Nanobody substitutions against a DUF2442 domain protein from Spirochaetia

The target is a DUF2442 domain-containing protein from Spirochaetia, and the binder is a nanobody. Everything below, structures and outcomes alike, comes from computational prediction; nothing has been tested in an assay.

Target sequence: MIQVIQVLPQDNYDVVIYFNNGVIKKYNVGHLVGKGVFKVLEDKKFYRENCTVLNHTLAWTLDGSYDPEHCIDLDPLVLYQEGVVIQDPLEVRA

Starting nanobody sequence: QVQLQESGGGLVQPGGSLRLSCIASGRTSGLNKAGWFRQVPGKERTFVSGINLKSDETYYVNSVKGRFTISRDRAKNTVYLQMNSLKPEDTAVYYCAAYDPSSIDLYWGQGTQVTVSS

The two are predicted to dock like this:
């Protein structure tokens, strides 16, 4: 089962996503920002600070409780299929 | 700025155990995630385990789940990786990492060598 195990939100609504099989992908959530439940992501502080792993996927805790029933989350299969494979962030910074 | 220092690496036999430590210093209050990565010479660095510093939820790549345990001591600004049932394929340099979402900064230690061989 493909699961997300780490997320690192970046500038420009890119999120670096680590999967349990060792794959690392980048997925841009900018196309969601401002739409429906994702309207809260317009707040960049919220986008960066509430971004976490819940329900085995990329999520944002709505109230800071980290309750998996009080979050916005994305389908991990969509993230895996549509994300772009990236190199280790350390190698990119060099 | 945040500085990370790993310790606890070494040479161990298959089936053995090691405990890695990562001490954070500097402006650490903004960190919300920490974790461990490892790198075999000539290969990409890969994620091993992570901890959410706000919720204490822990995460593991499949190859170490059930054998490794990440934990932290909030008072000491220290993150640990208890590695049990070590295998030769666990041989790598292990790096501690920490993340500050307010500045989009990812901080790394300099690494500690773990070698599992008979």
């Amino acid at each position: 089962m493909i699961q997300v195990i780490q997320v690192l939100p970046q500038d420009n609504y890119d999120v670096v996503i680590y999967f349990n099989n060792g794959v690392i992908k980048k997925y841009n959530v900018g196309h969601l920002v401002g739409k429906g439940v994702f309207k809260v992501l317009e707040d960049k502080k919220f986008y960066r600070e509430n971004c976490t792993v819940l329900n085995h996927t990329l999520a944002w805790t709505l109230d800071g409780s980290y309750d998996p029933e009080h979050c916005i989350d994305l389908d991990p299969l969509v993230l895996y299929q549509e994300g772009v494979v990236i190199q280790d962030p350390l190698e990119v910074r060099a | 700025q945040v500085q990370l220092q790993e310790s606890g690496g070494g040479l161990v036999q298959p089936g053995g155990s090691l405990r890695l430590s990562c001490i954070a210093s500097g402006r650490t209050s903004g960190l919300n995630k920490a974790g461990w990565f490892r790198q075999v010479p000539g290969k990409e660095r890969t994620f091993v385990s992570g901890i959410n510093l706000k919720s204490d939820e822990t995460y593991y790549v499949n190859s170490v789940k059930g054998r490794f345990t990440i934990s932290r001591d909030r008072a000491k600004n220290t993150v640990y990786l208890q590695m049990n049932s070590l295998k030769p394929e666990d041989t790598a340099v292990y790096y501690c990492a920490a993340y500050d979402p307010s500045s989009i900064d990812l901080y790394w230690g300099q690494g500690t060598q773990v070698t599992v061989s008979s």

Numbering runs sequentially along each chain, so the nanobody numbers are not Kabat or IMGT positions.

The chemical problem is a mixed surface. The target offers greasy side chains (Ile5, Val7, Leu8, Val53, Leu90) and two useful aromatics (Tyr18, Tyr66), but they sit among polar and charged neighbors such as Gln10, Asp11, Arg48, Glu49 and Asp88. A binder has to cover the greasy part while giving the polar groups, including exposed backbone, something to hydrogen bond with. In the starting model, the nanobody's CDR1 and CDR2 work around Val7, Cys51 to Val53 and Tyr66, its CDR3 covers Leu8 to Gln10 and Arg48, and its framework residues Phe37 and Phe47 pack on Tyr18.

1. The first candidate is Y99R + P101L + S102G, all in CDR3. Tyr99 packs on the target's Leu8 and Pro9, and its side chain hydrogen bonds to the backbone of Pro9. Pro101 packs on Arg48 and Glu49 and makes a backbone hydrogen bond to Arg48, while Ser102 only grazes that pair. The predicted grip of the Y99R + P101L + S102G variant on the target loosens badly, so the working design stays as it is. The model no longer settles on a trustworthy placement, so there are no new contacts to read. Swapping an aromatic for a charged side chain over Leu8 and Pro9 is a likely contributor, but three changes share the blame.

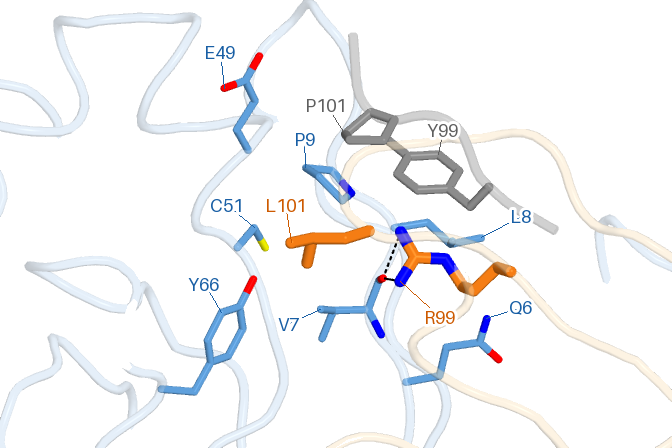
Close-up of Y99R and P101L, with old side chains in gray, new ones in orange and target residues, including Leu8, Pro9 and Glu49, in blue. Only one of the repeated predictions is pictured each time, with dashes for its possible hydrogen bonds; some don't hold up in repeat predictions, and the text doesn't count them.

2. Next is Y99K + L106Q. Tyr99 has the role just described; Leu106, also in CDR3, packs on the target's Leu8 and makes a backbone hydrogen bond to Arg93. In terms of binding the target, Y99K + L106Q presumably makes the binder far inferior to the running best, and it is dropped. Again the pose is too uncertain to interpret. Both substitutions replace a largely hydrophobic side chain with a polar one near Leu8, which probably hurts, though the pair can't be split.

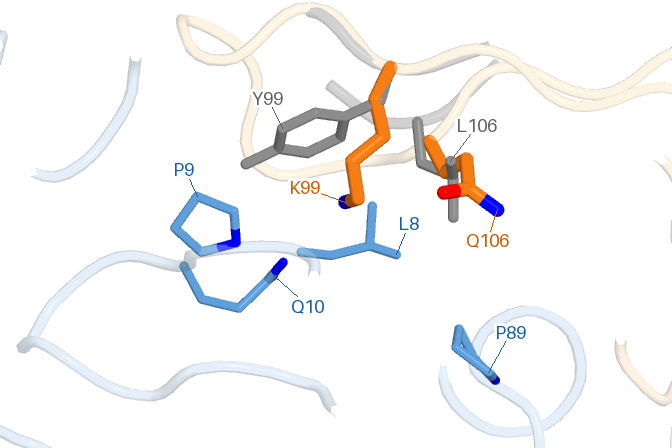
Close-up of Y99K and L106Q, laid onto the earlier design's pose, with the target's Leu8, Pro9, Gln10 and Pro89.

3. This candidate is K33E + P101Y. Lys33 in CDR1 packs on the target's Val7, and its side chain hydrogen bonds to the backbone of Cys51. Pro101 sits against Arg48 and Glu49. Applied to the running best, K33E + P101Y is predicted to disfavor binding strongly, so neither change is kept. No dependable arrangement comes out of the model. K33E reverses the charge at a position that holds a polar contact, and P101Y puts a bulky ring where a compact proline was; either could be responsible.

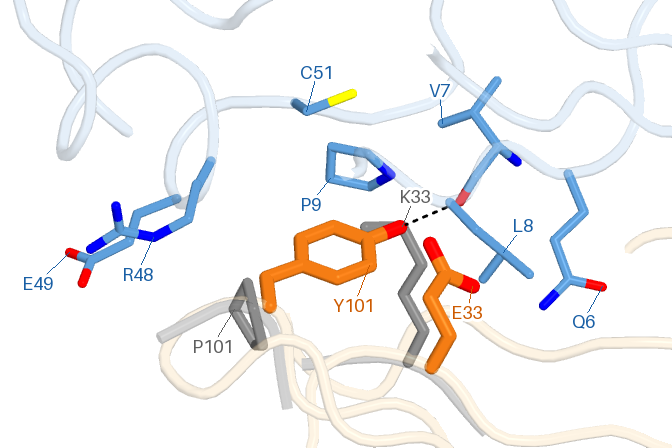
Close-up of P101Y and K33E, with target residues including Val7, Arg48, Glu49 and Cys51.

4. Now two CDR2 positions: N52Y + K54I. The side chain of Asn52 hydrogen bonds to the target's Thr52 (same number, different chain), and Lys54 packs on Tyr66. Predicted outcome of N52Y + K54I: it severely destabilizes the complex with the target, and the working design is unchanged. The interface can't be placed with confidence. A likely factor is size, since tyrosine is much larger than the asparagine it replaces, but K54I may matter too.

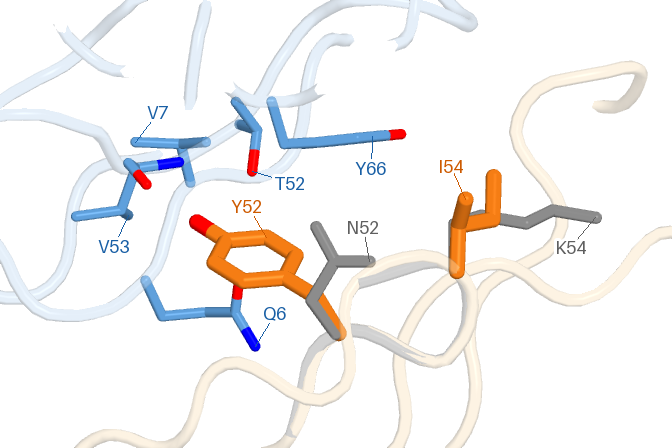
Close-up of N52Y and K54I, laid onto the earlier design's pose, with target residues including Thr52, Val53 and Tyr66.

5. Y99E is a single substitution, so it tests Tyr99 by itself. The old side chain packs on the target's Leu8 and Pro9 and hydrogen bonds to the backbone of Pro9. The modelled grip of the Y99E variant on the target loosens dramatically, and the tyrosine stays. No reliable pose remains. The inference is cleaner here: a negatively charged side chain is a poor replacement for an aromatic one against leucine and proline.

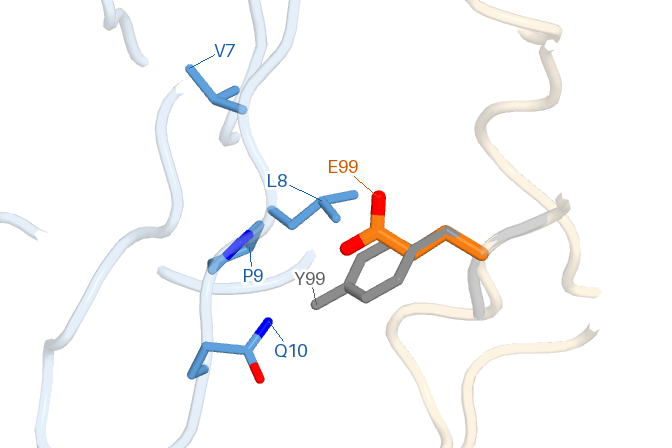
Close-up of Y99E, laid onto the earlier design's pose, with the target's Val7, Leu8, Pro9 and Gln10.

6. K33Q is another single substitution. Lys33 still packs on the target's Val7 and hydrogen bonds to the backbone of Cys51. In terms of binding the target, K33Q presumably makes the binder far inferior to the running best, so lysine is retained. The model gives no pose firm enough to show what Gln33 does. Glutamine is shorter and uncharged, so it may not replace lysine's contacts in this background.

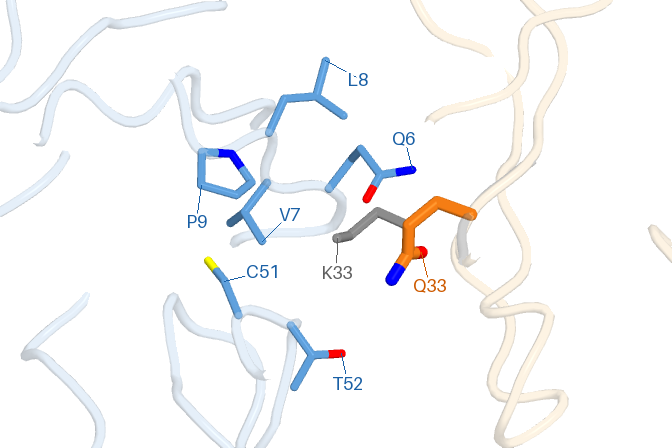
Close-up of K33Q, laid onto the earlier design's pose, with target residues including Gln6, Val7 and Cys51.

7. D105R changes a CDR3 residue that has no steady contact with the target. Applied to the running best, D105R is predicted to favor binding, and it is carried forward. Arg105 makes no steady contact either, so the contacts don't explain the gain. One possibility is longer-range charge attraction, because the target has more acidic than basic residues.

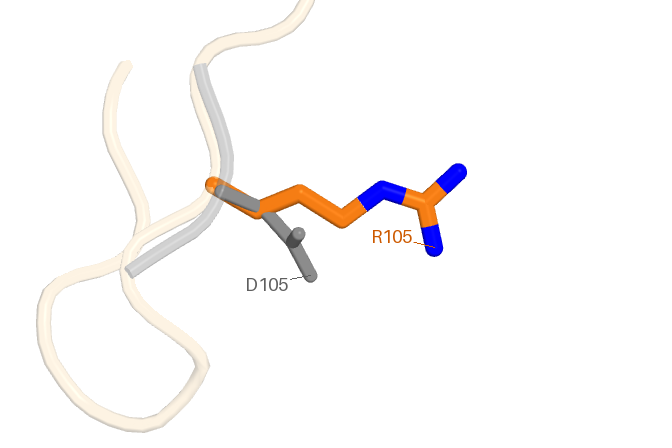
Close-up of D105R, with no target residue close enough to be drawn.

8. On the updated working design, the candidate is K33I + N52S + P101L. Lys33 holds Val7 and the backbone of Cys51, Asn52 hydrogen bonds to Thr52 and now also packs on the target's Tyr66, and Pro101 sits on Arg48 and Glu49. Predicted outcome of K33I + N52S + P101L: it heavily destabilizes the complex with the target, and all three are discarded. The binding arrangement becomes unreliable. Isoleucine can't hydrogen bond through its side chain as lysine does, a plausible part of the loss, but no single change can be singled out.

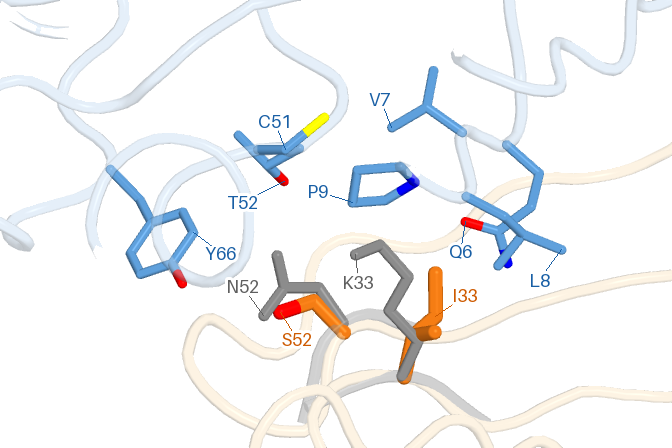
Close-up of K33I and N52S, laid onto the earlier design's pose, with target residues including Val7, Cys51, Thr52 and Tyr66.

9. This one is N52S + Y99W + L106G. Asn52 contacts Thr52 and Tyr66, Tyr99 covers Leu8 and Pro9, and Leu106 now makes only slight contact with the target's Leu8 and Leu90. The expected grip of the N52S + Y99W + L106G variant on the target loosens by a wide margin, so the working design stands. No pose can be trusted. Tryptophan keeps the aromatic character but is larger than tyrosine, and glycine removes Leu106's side chain altogether; the contributions remain tangled.

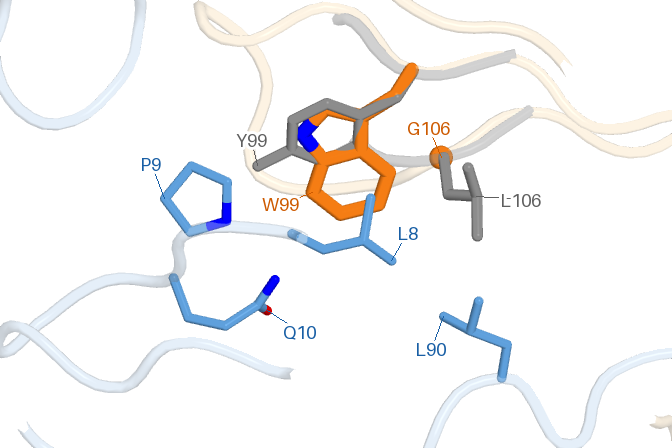
Close-up of Y99W and L106G, laid onto the earlier design's pose, with the target's Leu8, Pro9, Gln10 and Leu90.

10. E57R + S103T + I104V spans CDR2 and CDR3. Glu57 and Ser103 have no steady target contact, while Ile104 packs on the target's Gln10, Asp11 and Arg48. In terms of binding the target, E57R + S103T + I104V presumably makes the binder superior to the running best, and all three are kept. Arg57 now packs on Leu54, and its side chain hydrogen bonds to the backbone of Tyr66. Thr103 stays out of contact, Val104 keeps only Gln10, and Lys33 loses its packing on Val7. The new Arg57 contacts are the likeliest help, though the three changes arrive together.

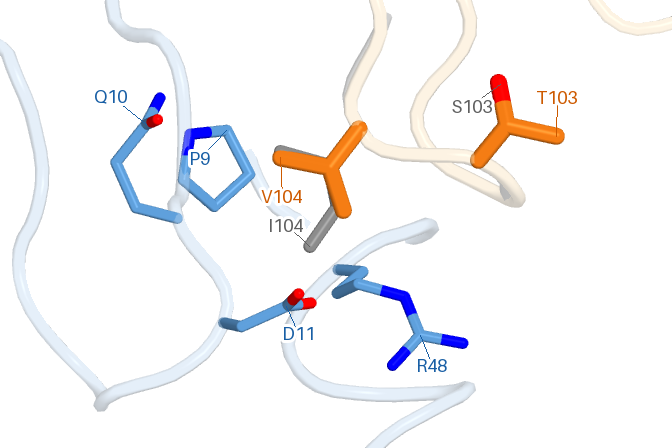
Close-up of I104V and S103T, with the target's Pro9, Gln10, Asp11 and Arg48.

11. K33Q + R105D retries glutamine at 33 and returns 105 to its starting aspartate. Lys33 now has just its hydrogen bond to the backbone of Cys51, and Arg105 touches nothing steadily. Applied to the running best, K33Q + R105D is predicted to disfavor binding, and it is not adopted. Gln33 hydrogen bonds to the target's Gln6 and to the backbone of Val7, Asp105 makes no steady contact, and Arg57 loses its hydrogen bond to the backbone of Tyr66. The restored negative charge at 105 may be unwelcome, but the pair doesn't prove it.

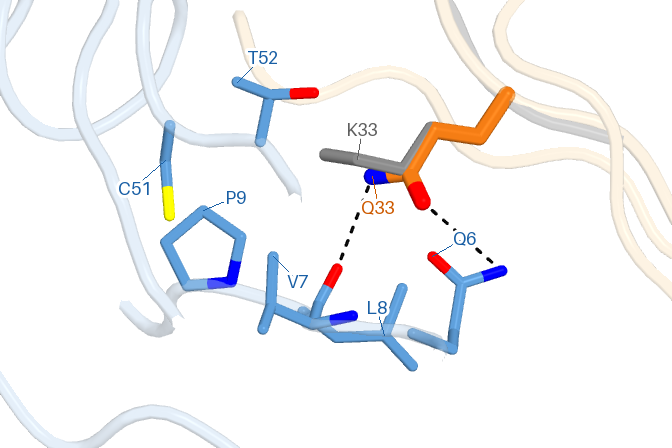
Close-up of K33Q, with target residues including Gln6, Val7 and Cys51.

12. N52I + V104L follows. Asn52 hydrogen bonds to Thr52 and packs on Tyr66, and Val104 packs on the target's Gln10. Predicted outcome of N52I + V104L: it strongly destabilizes the complex with the target, leaving the working design in place. The pose is again unreliable. Isoleucine can't replace asparagine's side-chain hydrogen bond, a probable cost, with V104L as a second suspect.

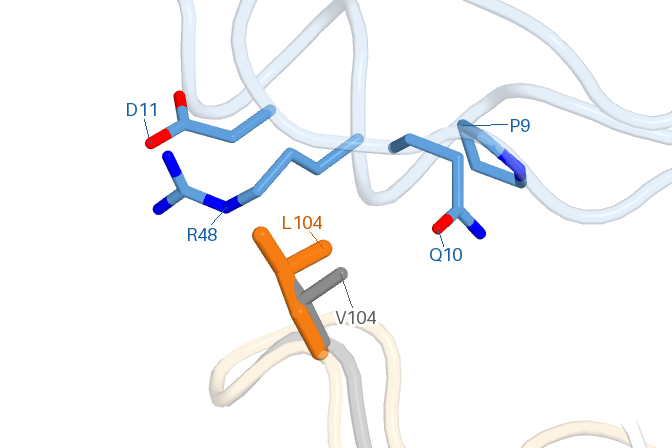
Close-up of V104L, with the target's Pro9, Gln10, Asp11 and Arg48.

13. L106F stands alone. Leu106 makes only slight contact with the target's Leu8, Leu90 and Arg93. The predicted grip of the L106F variant on the target loosens greatly, so leucine stays. No dependable pose is left to inspect. Phenylalanine is also hydrophobic, so greasiness isn't the issue; its larger ring may simply not fit.

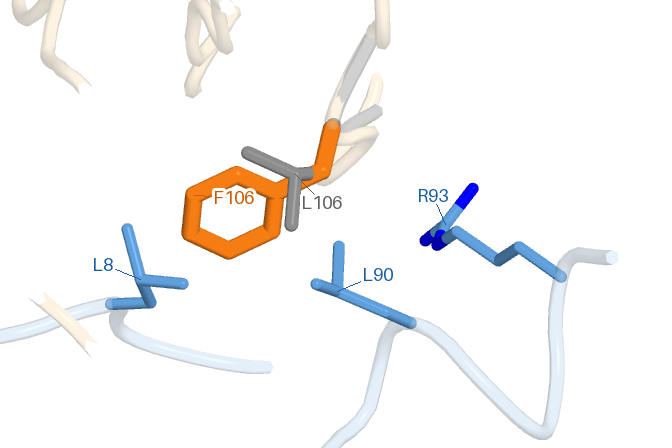
Close-up of L106F, laid onto the earlier design's pose, with the target's Leu8, Leu90 and Arg93.

14. K33H + S55D pairs CDR1 with CDR2. Lys33 hydrogen bonds to the backbone of Cys51, and Ser55 packs on the target's Tyr66. In terms of binding the target, K33H + S55D presumably makes the binder far inferior to the running best, and it is rejected. This time the contacts can be read: His33 packs on Gln6, Asp55 still packs on Tyr66, Phe37 gains Pro89, and Arg57 loses Leu54. The missing hydrogen bond at 33 may contribute, but these modest shifts don't fully explain so large a drop.

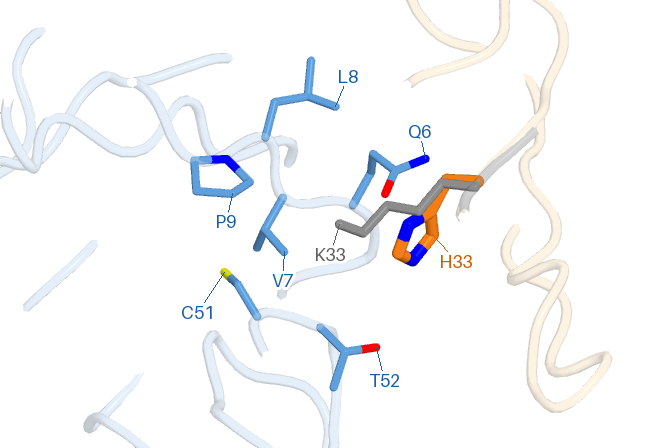
Close-up of K33H, with target residues including Gln6, Val7 and Cys51.

15. In S55R + V104L, the old Ser55 packs on Tyr66 and the old Val104 on Gln10. Applied to the running best, S55R + V104L is predicted to disfavor binding strongly, so the working design carries on unchanged. Yet Arg55 packs on the target's Ser65 and Tyr66 and hydrogen bonds to the backbone of Ser65, and Leu104 reaches Gln10, Asp11 and Arg48. Meanwhile Arg57 loses Leu54, and Pro101 loses its backbone hydrogen bond to Arg48. Perhaps the bulkier side chains disturb their neighbors, so that added contacts don't pay off.

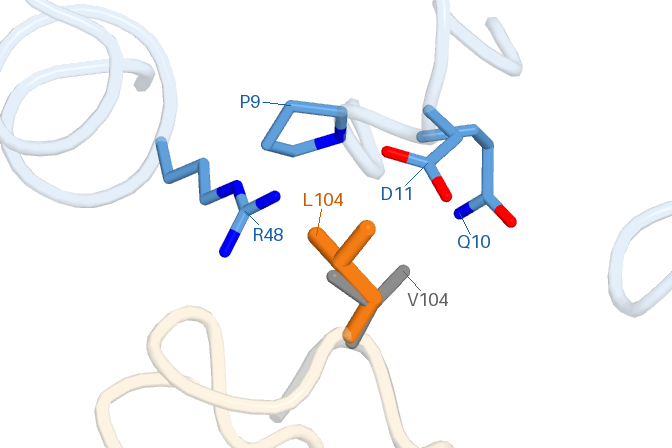
Close-up of V104L, with the target's Pro9, Gln10, Asp11 and Arg48.

16. K33Q + V104T starts from Lys33 bonded to the backbone of Cys51 and Val104 packed on Gln10. Predicted outcome of K33Q + V104T: it stabilizes the complex with the target, and both changes are adopted. Gln33 now hydrogen bonds to the backbone of Val7, and Thr104 still packs on Gln10. Threonine is close to valine in size but more polar, which plausibly suits a glutamine neighbor. How much each change contributes is unresolved.

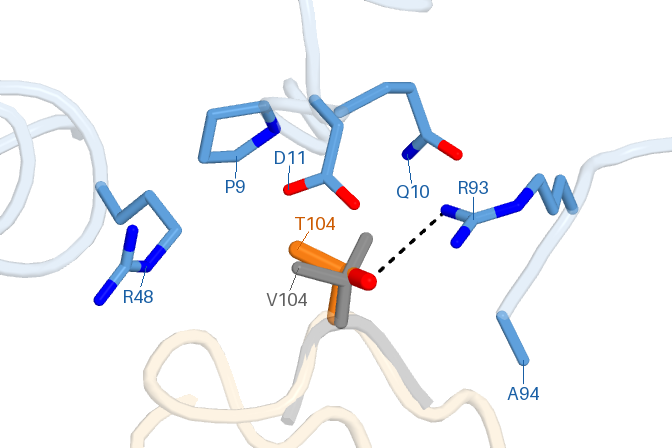
Close-up of V104T, with target residues including Gln10, Asp11, Arg48 and Ala94.

The best design overall is this last one, carrying K33Q, E57R, S103T, I104T and D105R relative to the start, and it is predicted to bind far better than the starting nanobody.

Final nanobody sequence: QVQLQESGGGLVQPGGSLRLSCIASGRTSGLNQAGWFRQVPGKERTFVSGINLKSDRTYYVNSVKGRFTISRDRAKNTVYLQMNSLKPEDTAVYYCAAYDPSTTRLYWGQGTQVTVSS

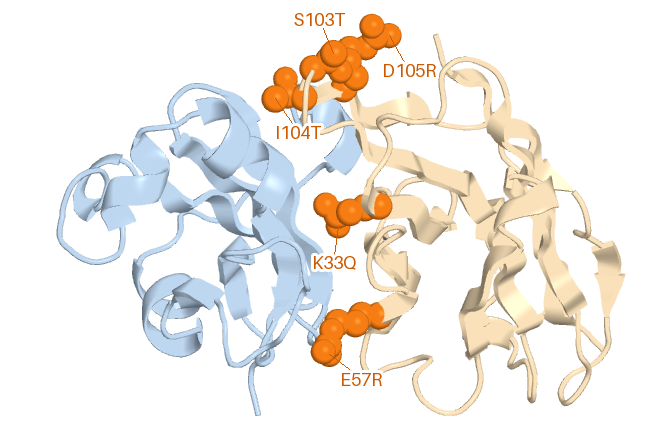
The whole final complex, with the target in pale blue, the binder in pale orange and the side chains that differ from the start as orange spheres.

So what does this target want from a binder? The predictions favor keeping Tyr99 over Leu8 and Pro9: glutamate fails there by itself, and arginine, lysine and tryptophan fail in combinations. They also favor leucine at 106, where phenylalanine alone is costly despite the slight contact. Asn52 and Pro101 look worth preserving for their contacts with Thr52 and Tyr66, and with Arg48 and Glu49, though every replacement was tested in company. The same caution covers Ser55 and Lys54 against Tyr66.

Position 104 seems to want a small side chain beside Gln10: valine and then threonine appear in improved designs, leucine only in poor ones, never alone. Position 33 depends on context. Glutamine fails in the starting background but succeeds alongside V104T once the other changes are in, so a rejected substitution can merit a second look. Arginine is favored at 105, and probably at 57, where it can reach Leu54. What to avoid is charge over the Leu8 and Pro9 patch, extra bulk at tight positions, and the assumption that more contacts mean a better binder.